# Editing a nanobody against an archaeal adenylate kinase

Target, an archaeal adenylate kinase: MRLLFMGPQASGKGTQAKIISKKLEIPHISTGDLLRNVEGELKEEIDSYMNQGMLYPDEGMIRILKERFKEDDTDNGFILDGFPRNLKQAEMLDEITEIDKVVEIHVDEERTIQRILNRLNCPNCGALFNAVKHKPKVENICDDCGSGLIKRKDDTEEAIRKRLEIYERDTKPVLEHYKGRVVRVDGGIGIKNVTEAILEKLKV

Starting nanobody, numbered sequentially along the chain: QLQLVESGGGLVQAGGSMRLSCAASGTFSISAMGWHRQAPGKQRELVAKILNRLPLYDDSVKGRFTISRDNTKNTVYLQMNSLKVEDTAVYYCAAAPNGFGRQKYWGQGTQVTVSS

A model of the two together, with the target as the first chain:
């Protein structure tokens, strides 16, 4: 089963993708992880874009995905996360693979804003905490590695609302493109309940 | 279980053409079918694979090889045109059944030899 996971920033999309990947025994393909784990000459090119805060070009991402889909572990299915983010990307993706279902994780806009506003990031190990719901044991210290936690500079309410607006604008045509294959779940009902809802809607 | 029967290998001159066939038998529905090859002293590598109708080719064969699938016969074909000496290898059919955690199945392989 070839799945596309979609959801706004802080929707729990990545968490659910990892859980479902293990339950279905299919790879979780995160485009962020693909870009971070590339080796050789391509790594230098990718690092240049990432260090400048630029998005890696769509044609390059498609080339990386094509190479990933050549691997044997993808033949029984996969979960794709982080691509496509707009209609053009969805059309390019359809030229290199077939998507069976799209899992859309919906979260209320105000709840999403509060999740991001309270988010604490570990720059060393990548662990995520929340000043309200998932507090570190010691204030501003990562439970996993002991490094200082940070809040991203662009996690202001104004910046968050703008990113959510762009997400909605760009994602709506993607969902219409996959009409008839989209399943929608409430991402606000807790990790276990969201997992169960996804599995039920996929009929697994 | 799933069995794969390959046919069509042999000797051909450079610039020639050859067609490989692989029939899958068993009770499983098939998600993907394809061809891999292994040259002497090299690792097995993907040549082409196909889901229902959407092919994916390795760059080394794109434009020269065509993969196709007959779902009514559970059979995959590889039409190989403009063959080069570098295409000399054992070609293995592969099929992945639909389902979660299911293992990929391999044929016994067929030798393709391209002479100069």

All structures and binding changes come from a model's predictions, not from measurement.

## Trial 1: Lys49Glu

Lys49Glu, in CDR2, brings a large predicted loss against the starting design, the first parent. The lysine forms a salt bridge with target Asp75, hydrogen-bonds to the backbone of target Phe69 and rests against target Lys70. The variant cannot be placed reliably, perhaps because glutamate sets one negative charge against another.

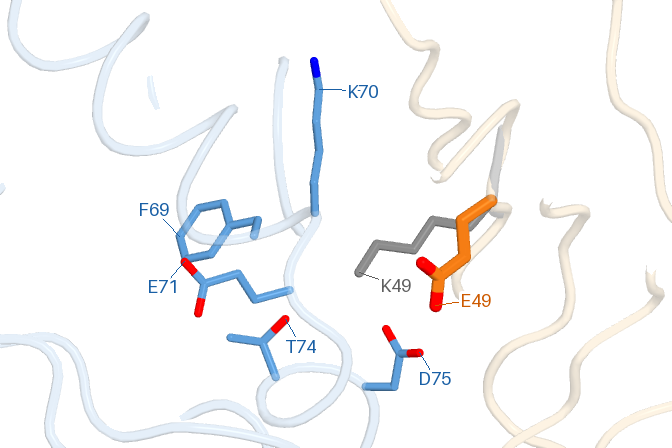
Lys49Glu overlaid on the parent's pose, with the old side chain gray, the new one orange, and target residues including Phe69, Lys70 and Asp75 blue. Each close-up shows one of several predicted models, with close polar atoms joined by dashes; some don't hold up in repeat predictions, and the text doesn't count them.

## Trial 2: Lys49Tyr

With Lys49Tyr, predicted affinity falls steeply, and no dependable pose emerges. Tyrosine is neutral and cannot form the salt bridge to target Asp75. This suggests that position 49 needs lysine's charge and reach, beyond merely avoiding repulsion.

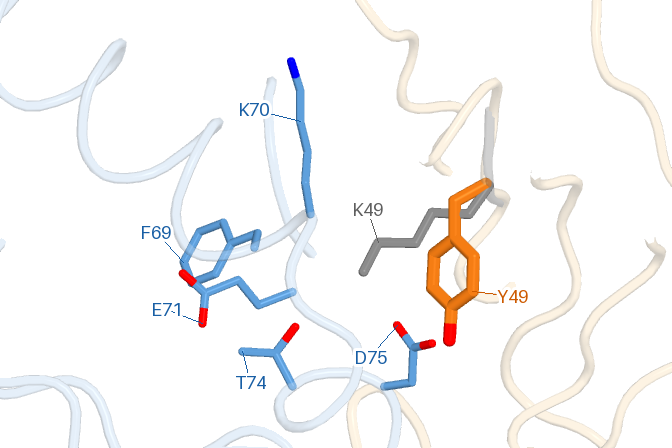
Lys49Tyr overlaid on the parent's pose, near target Phe69, Lys70 and Asp75.

## Trial 3: Arg53Lys, Leu54Arg, Leu56Phe

Together, Arg53Lys, Leu54Arg and Leu56Phe are expected to hurt badly. In the parent's CDR2, Arg53 only grazes target Glu98, Leu54 lies against target Glu95, Thr97 and Glu98, and Leu56 against target Lys66, Phe69 and Lys70. Larger side chains may fit the leucine sites poorly, but the pose is uncertain and no edit is isolated.

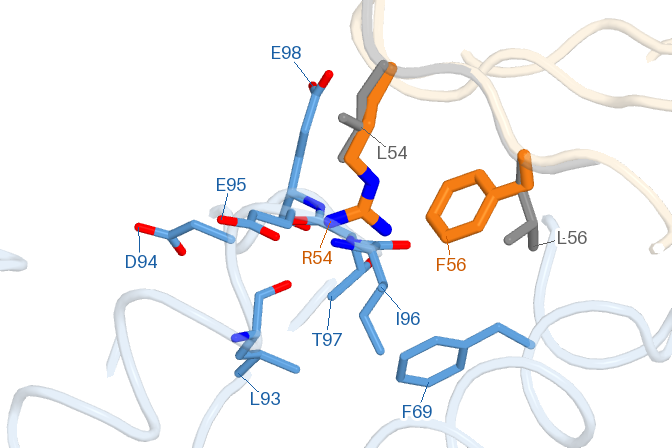
Leu54Arg and Leu56Phe overlaid on the parent's pose, beside target Phe69, Glu95, Thr97 and Glu98.

## Trial 4: Leu51Phe, Asn52Ser, Lys104Arg

The modelled interaction gets stronger with Leu51Phe, Asn52Ser and Lys104Arg, and this variant becomes the parent. In CDR2, Phe51 keeps leucine's contact with target Arg2 but loses that with Glu98, while Ser52 preserves the hydrogen bond to that glutamate. In CDR3, Arg104 retains the positive charge and the salt bridges to target Asp72 and Asp75. Binder Gly101 also gains a backbone hydrogen bond with target Leu24. The benefit cannot be assigned to one edit.

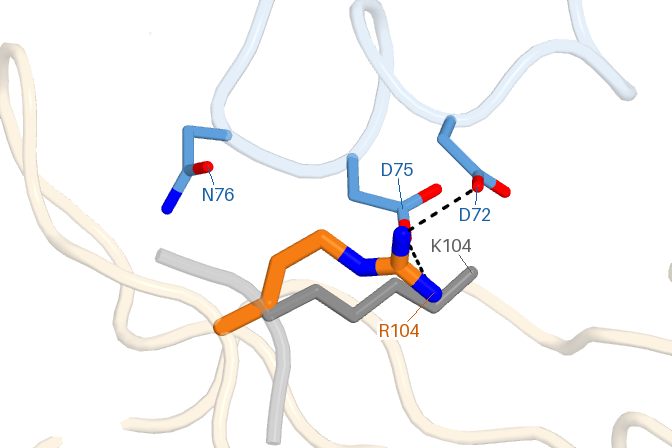
Lys104Arg beside target Asp72, Asp75 and Asn76.

## Trial 5: Leu56Gln, Tyr57Asp, Arg104Asn

Leu56Gln, Tyr57Asp and Arg104Asn produce a large predicted loss, with no trustworthy pose. In the parent, Leu56 sits against target Lys66, Phe69 and Lys70, and the Tyr57 backbone hydrogen-bonds to that same Lys70. Polar glutamine may suit the aromatic ring and lysine stems less well, while neutral Asn104 cannot form salt bridges to target Asp72 and Asp75. Any of the edits could contribute.

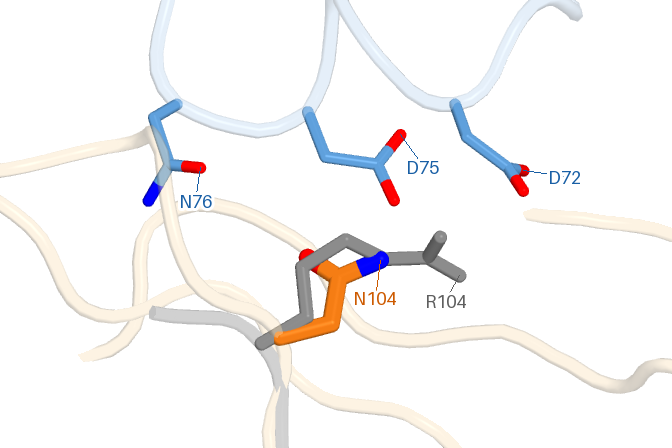
Arg104Asn overlaid on the parent's pose, near target Asp72, Asp75 and Asn76.

## Trial 6: Lys49Glu, Leu54Ala, Phe100Val

Predicted affinity drops sharply with Lys49Glu, Leu54Ala and Phe100Val, and the binder's placement becomes unclear. The smaller side chains could lose the packing of Leu54 against target Glu95, Ile96 and Thr97, and of CDR3's Phe100 against target Met1, Leu24 and Val204. However, the charge reversal facing target Asp75, already costly alone, may be enough to explain the result.

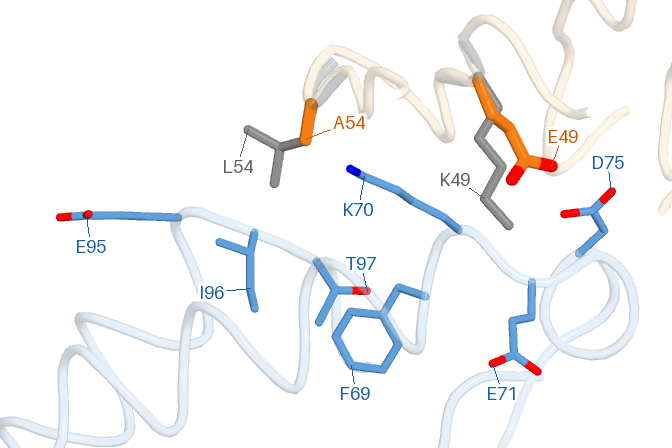
Lys49Glu and Leu54Ala overlaid on the parent's pose, with target Lys70, Asp75, Glu95, Ile96 and Thr97.

## Trial 7: Asp58Asn

Asp58Asn makes the modelled interaction much weaker. The edit removes a negative charge from CDR2 with little change in shape, yet leaves no reliable pose. Asp58 only brushes target Lys70, so direct contacts do not explain a loss this large.

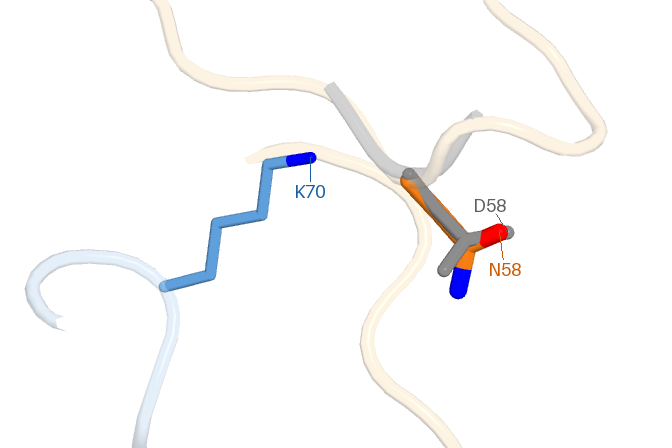
Asp58Asn overlaid on the parent's pose, near target Lys70.

## Trial 8: Ser31Asn, Ala96Gln, Arg104His

The combination of Ser31Asn, Ala96Gln and Arg104His is expected to hurt greatly. The original residues converge on target Asp75: Ser31 in CDR1 hydrogen-bonds to its backbone, Ala96 in CDR3 rests against it, and Arg104 pairs with its charge. The new contacts are uncertain, but larger residues at 31 and 96 may crowd the site, and mostly neutral histidine is probably a poor substitute for arginine.

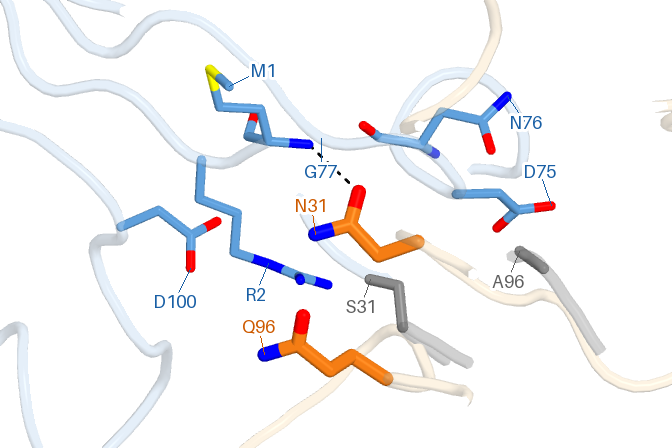
Ser31Asn and Ala96Gln among target Met1, Arg2, Asp75 and Asn76.

## Trial 9: Gly99Tyr

Gly99Tyr gives a predicted gain and is carried forward. This CDR3 glycine scarcely reaches target Met1 and Asn76, and tyrosine only skims Asn76, so its own contacts do not explain the gain. Elsewhere, binder Ser31 now meets target Asn76 and the Leu54 backbone hydrogen-bonds to target Glu98, while Gly101 loses its bond to target Leu24. Replacing a flexible glycine may change how the loop settles.

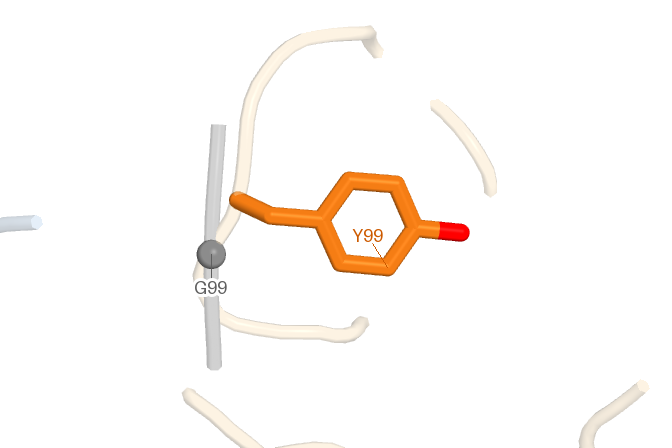
Gly99Tyr, with no target residue near enough to be drawn.

## Trial 10: Phe100Lys

Phe100Lys leaves predicted affinity essentially unchanged, so the parent keeps Phe100. Both side chains lie against target Leu24, and binder Gly101 regains its backbone bond to that residue. Lysine's hydrocarbon stem may supply enough contact to make an aromatic ring unnecessary.

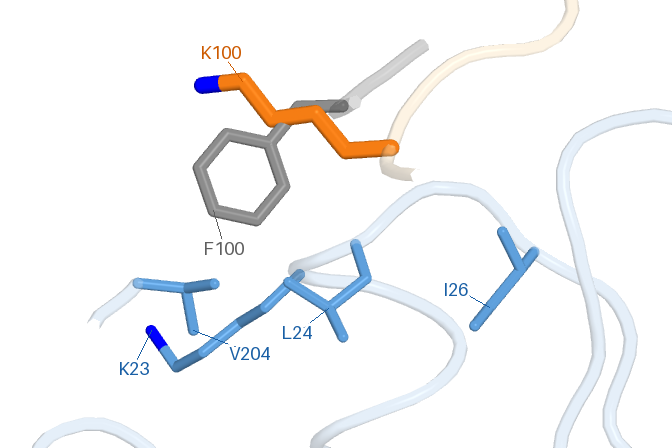
Phe100Lys beside target Lys23, Leu24, Ile26 and Val204.

## Trial 11: Ser52Ala

A large predicted loss follows Ser52Ala. Alanine still touches target Glu98 but lacks the hydroxyl that hydrogen-bonds to it. The pose shifts: binder Phe51 leaves target Arg2, Leu54 leaves target Thr97, and the Arg53 backbone loses its bond to target Glu98. The serine's hydrogen bond thus appears to hold this stretch of CDR2 in position.

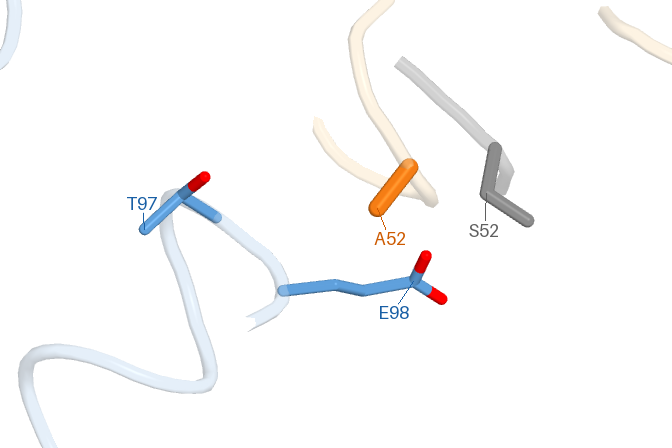
Ser52Ala beside target Thr97 and Glu98.

## Trial 12: Phe51Leu, Ser52Gly, Leu54Gln

With Phe51Leu, Ser52Gly and Leu54Gln, the modelled interaction gets far weaker. Leu51 still meets target Arg2, and Gln54 keeps leucine's packing partners, but positions 52 and 54 both lose their hydrogen bonds to target Glu98. Binder Lys49 also loses contacts with target Lys70 and Glu71. New salt bridges from binder Asp58 and Asp59 to target lysines apparently cannot compensate. The missing serine hydroxyl is a plausible cause, though it is not isolated here.

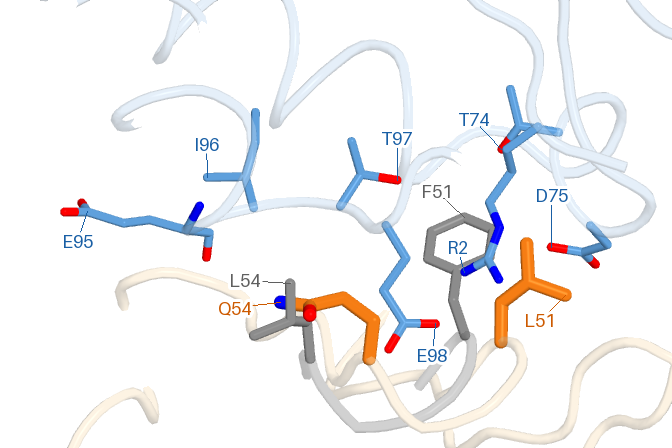
Leu54Gln and Phe51Leu with target Arg2, Asp75, Ile96, Thr97 and Glu98.

## Trial 13: Ser31Asp, Phe51Thr, Arg104Phe

Ser31Asp, Phe51Thr and Arg104Phe send predicted affinity far below the parent's, and the pose is unresolved. Judging from the parent, Asp31 would bring negative charge near target Asp75, Thr51 would offer less surface to target Arg2, and Phe104 would forfeit the salt bridges to target Asp72 and Asp75. Their separate costs are unknown.

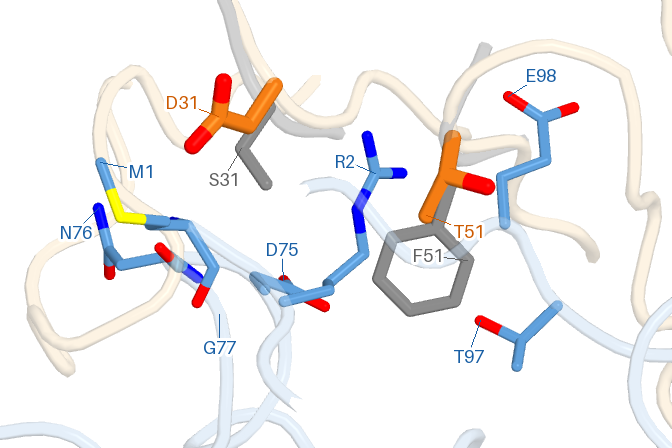
Phe51Thr and Ser31Asp overlaid on the parent's pose, near target Arg2, Asp75, Asn76 and Glu98.

## Trial 14: Phe51Leu, Leu54Ile, Gly101His

Phe51Leu, Leu54Ile and Gly101His are expected to help, and all pass into the parent. Leu51 adds target Thr97 and Glu98 to its contact with Arg2. Ile54, similar to leucine in size and hydrophobicity, preserves the packing against target Ile96, Thr97 and Glu98 and the backbone bond to Glu98. In CDR3, His101 rests on target Glu25, which glycine hardly reaches. New hydrogen bonds join binder Ser31 to target Arg2 and the Ser52 backbone to target Glu98. A closer overall fit may explain the gain, which belongs to the set.

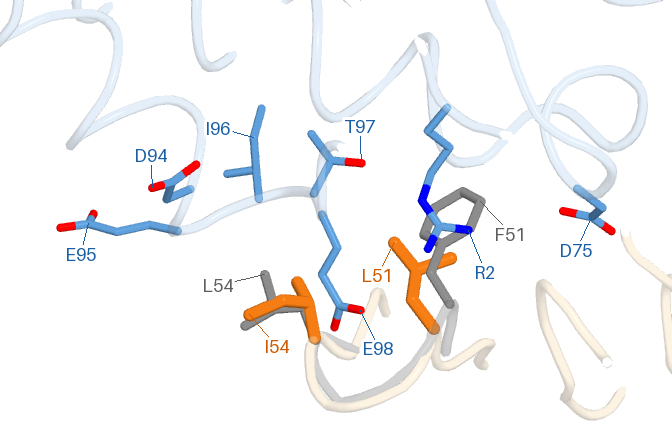
Leu54Ile and Phe51Leu beside target Arg2, Ile96, Thr97 and Glu98.

## Trial 15: Ser52Thr, Arg53Gly, Arg102Lys

Ser52Thr, Arg53Gly and Arg102Lys cause a large predicted loss and leave the pose in doubt. In the parent, Ser52 and the Arg53 backbone hydrogen-bond to target Glu98, while Arg102 in CDR3 bonds to the backbone of target Glu25. Threonine keeps a hydroxyl but may crowd the site, glycine may loosen the loop, and lysine may miss arginine's hydrogen bond. The trial cannot separate these possibilities.

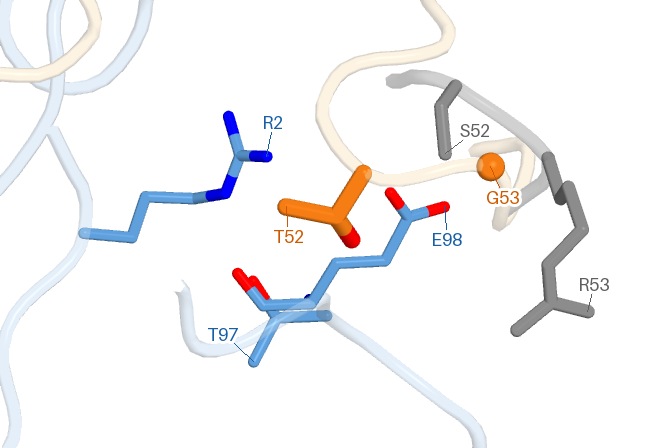
Ser52Thr and Arg53Gly overlaid on the parent's pose, near target Arg2, Thr97 and Glu98.

## The final design and what the target favors

The best design comes from trial 14: QLQLVESGGGLVQAGGSMRLSCAASGTFSISAMGWHRQAPGKQRELVAKILSRIPLYDDSVKGRFTISRDNTKNTVYLQMNSLKVEDTAVYYCAAAPNYFHRQRYWGQGTQVTVSS

It carries Asn52Ser, Leu54Ile, Gly99Tyr, Gly101His and Lys104Arg, with position 51 back to leucine. Its interface is modelled with confidence, and its predicted binding is far stronger than the starting design's.

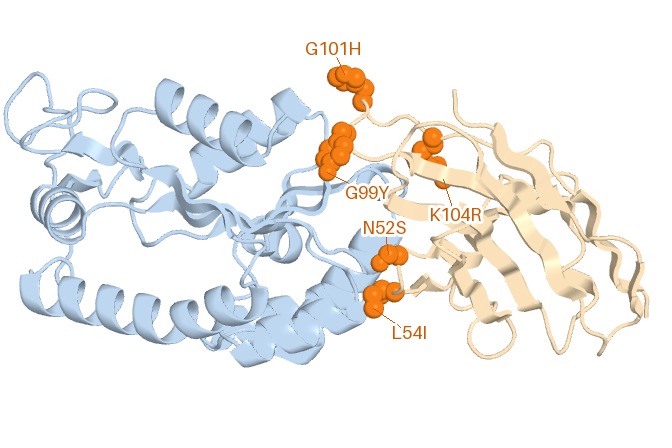
The final complex, with the target pale blue, the binder pale orange and side chains that differ from the start as orange spheres.

The predictions favor positive charge facing target Asp72 and Asp75, supplied by lysine at binder position 49 and arginine or lysine at 104, with small Ser31 and Ala96 nearby. At target Glu98 they favor a compact hydrogen-bond donor at binder position 52, either serine or asparagine. Hydrophobic binder residues complete the CDR2 surface: leucine or phenylalanine at 51, leucine or isoleucine at 54, and leucine at 56. Positions 99 to 101 appear more permissive, accepting tyrosine, lysine and histidine respectively.

Single edits argue most clearly against replacing binder Lys49, removing the hydrogen bond at 52 or neutralizing Asp58. Combined edits also caution, less specifically, against losing the charge at 104, enlarging 31 or 96, and departing from medium-sized aliphatic side chains at 54 and 56.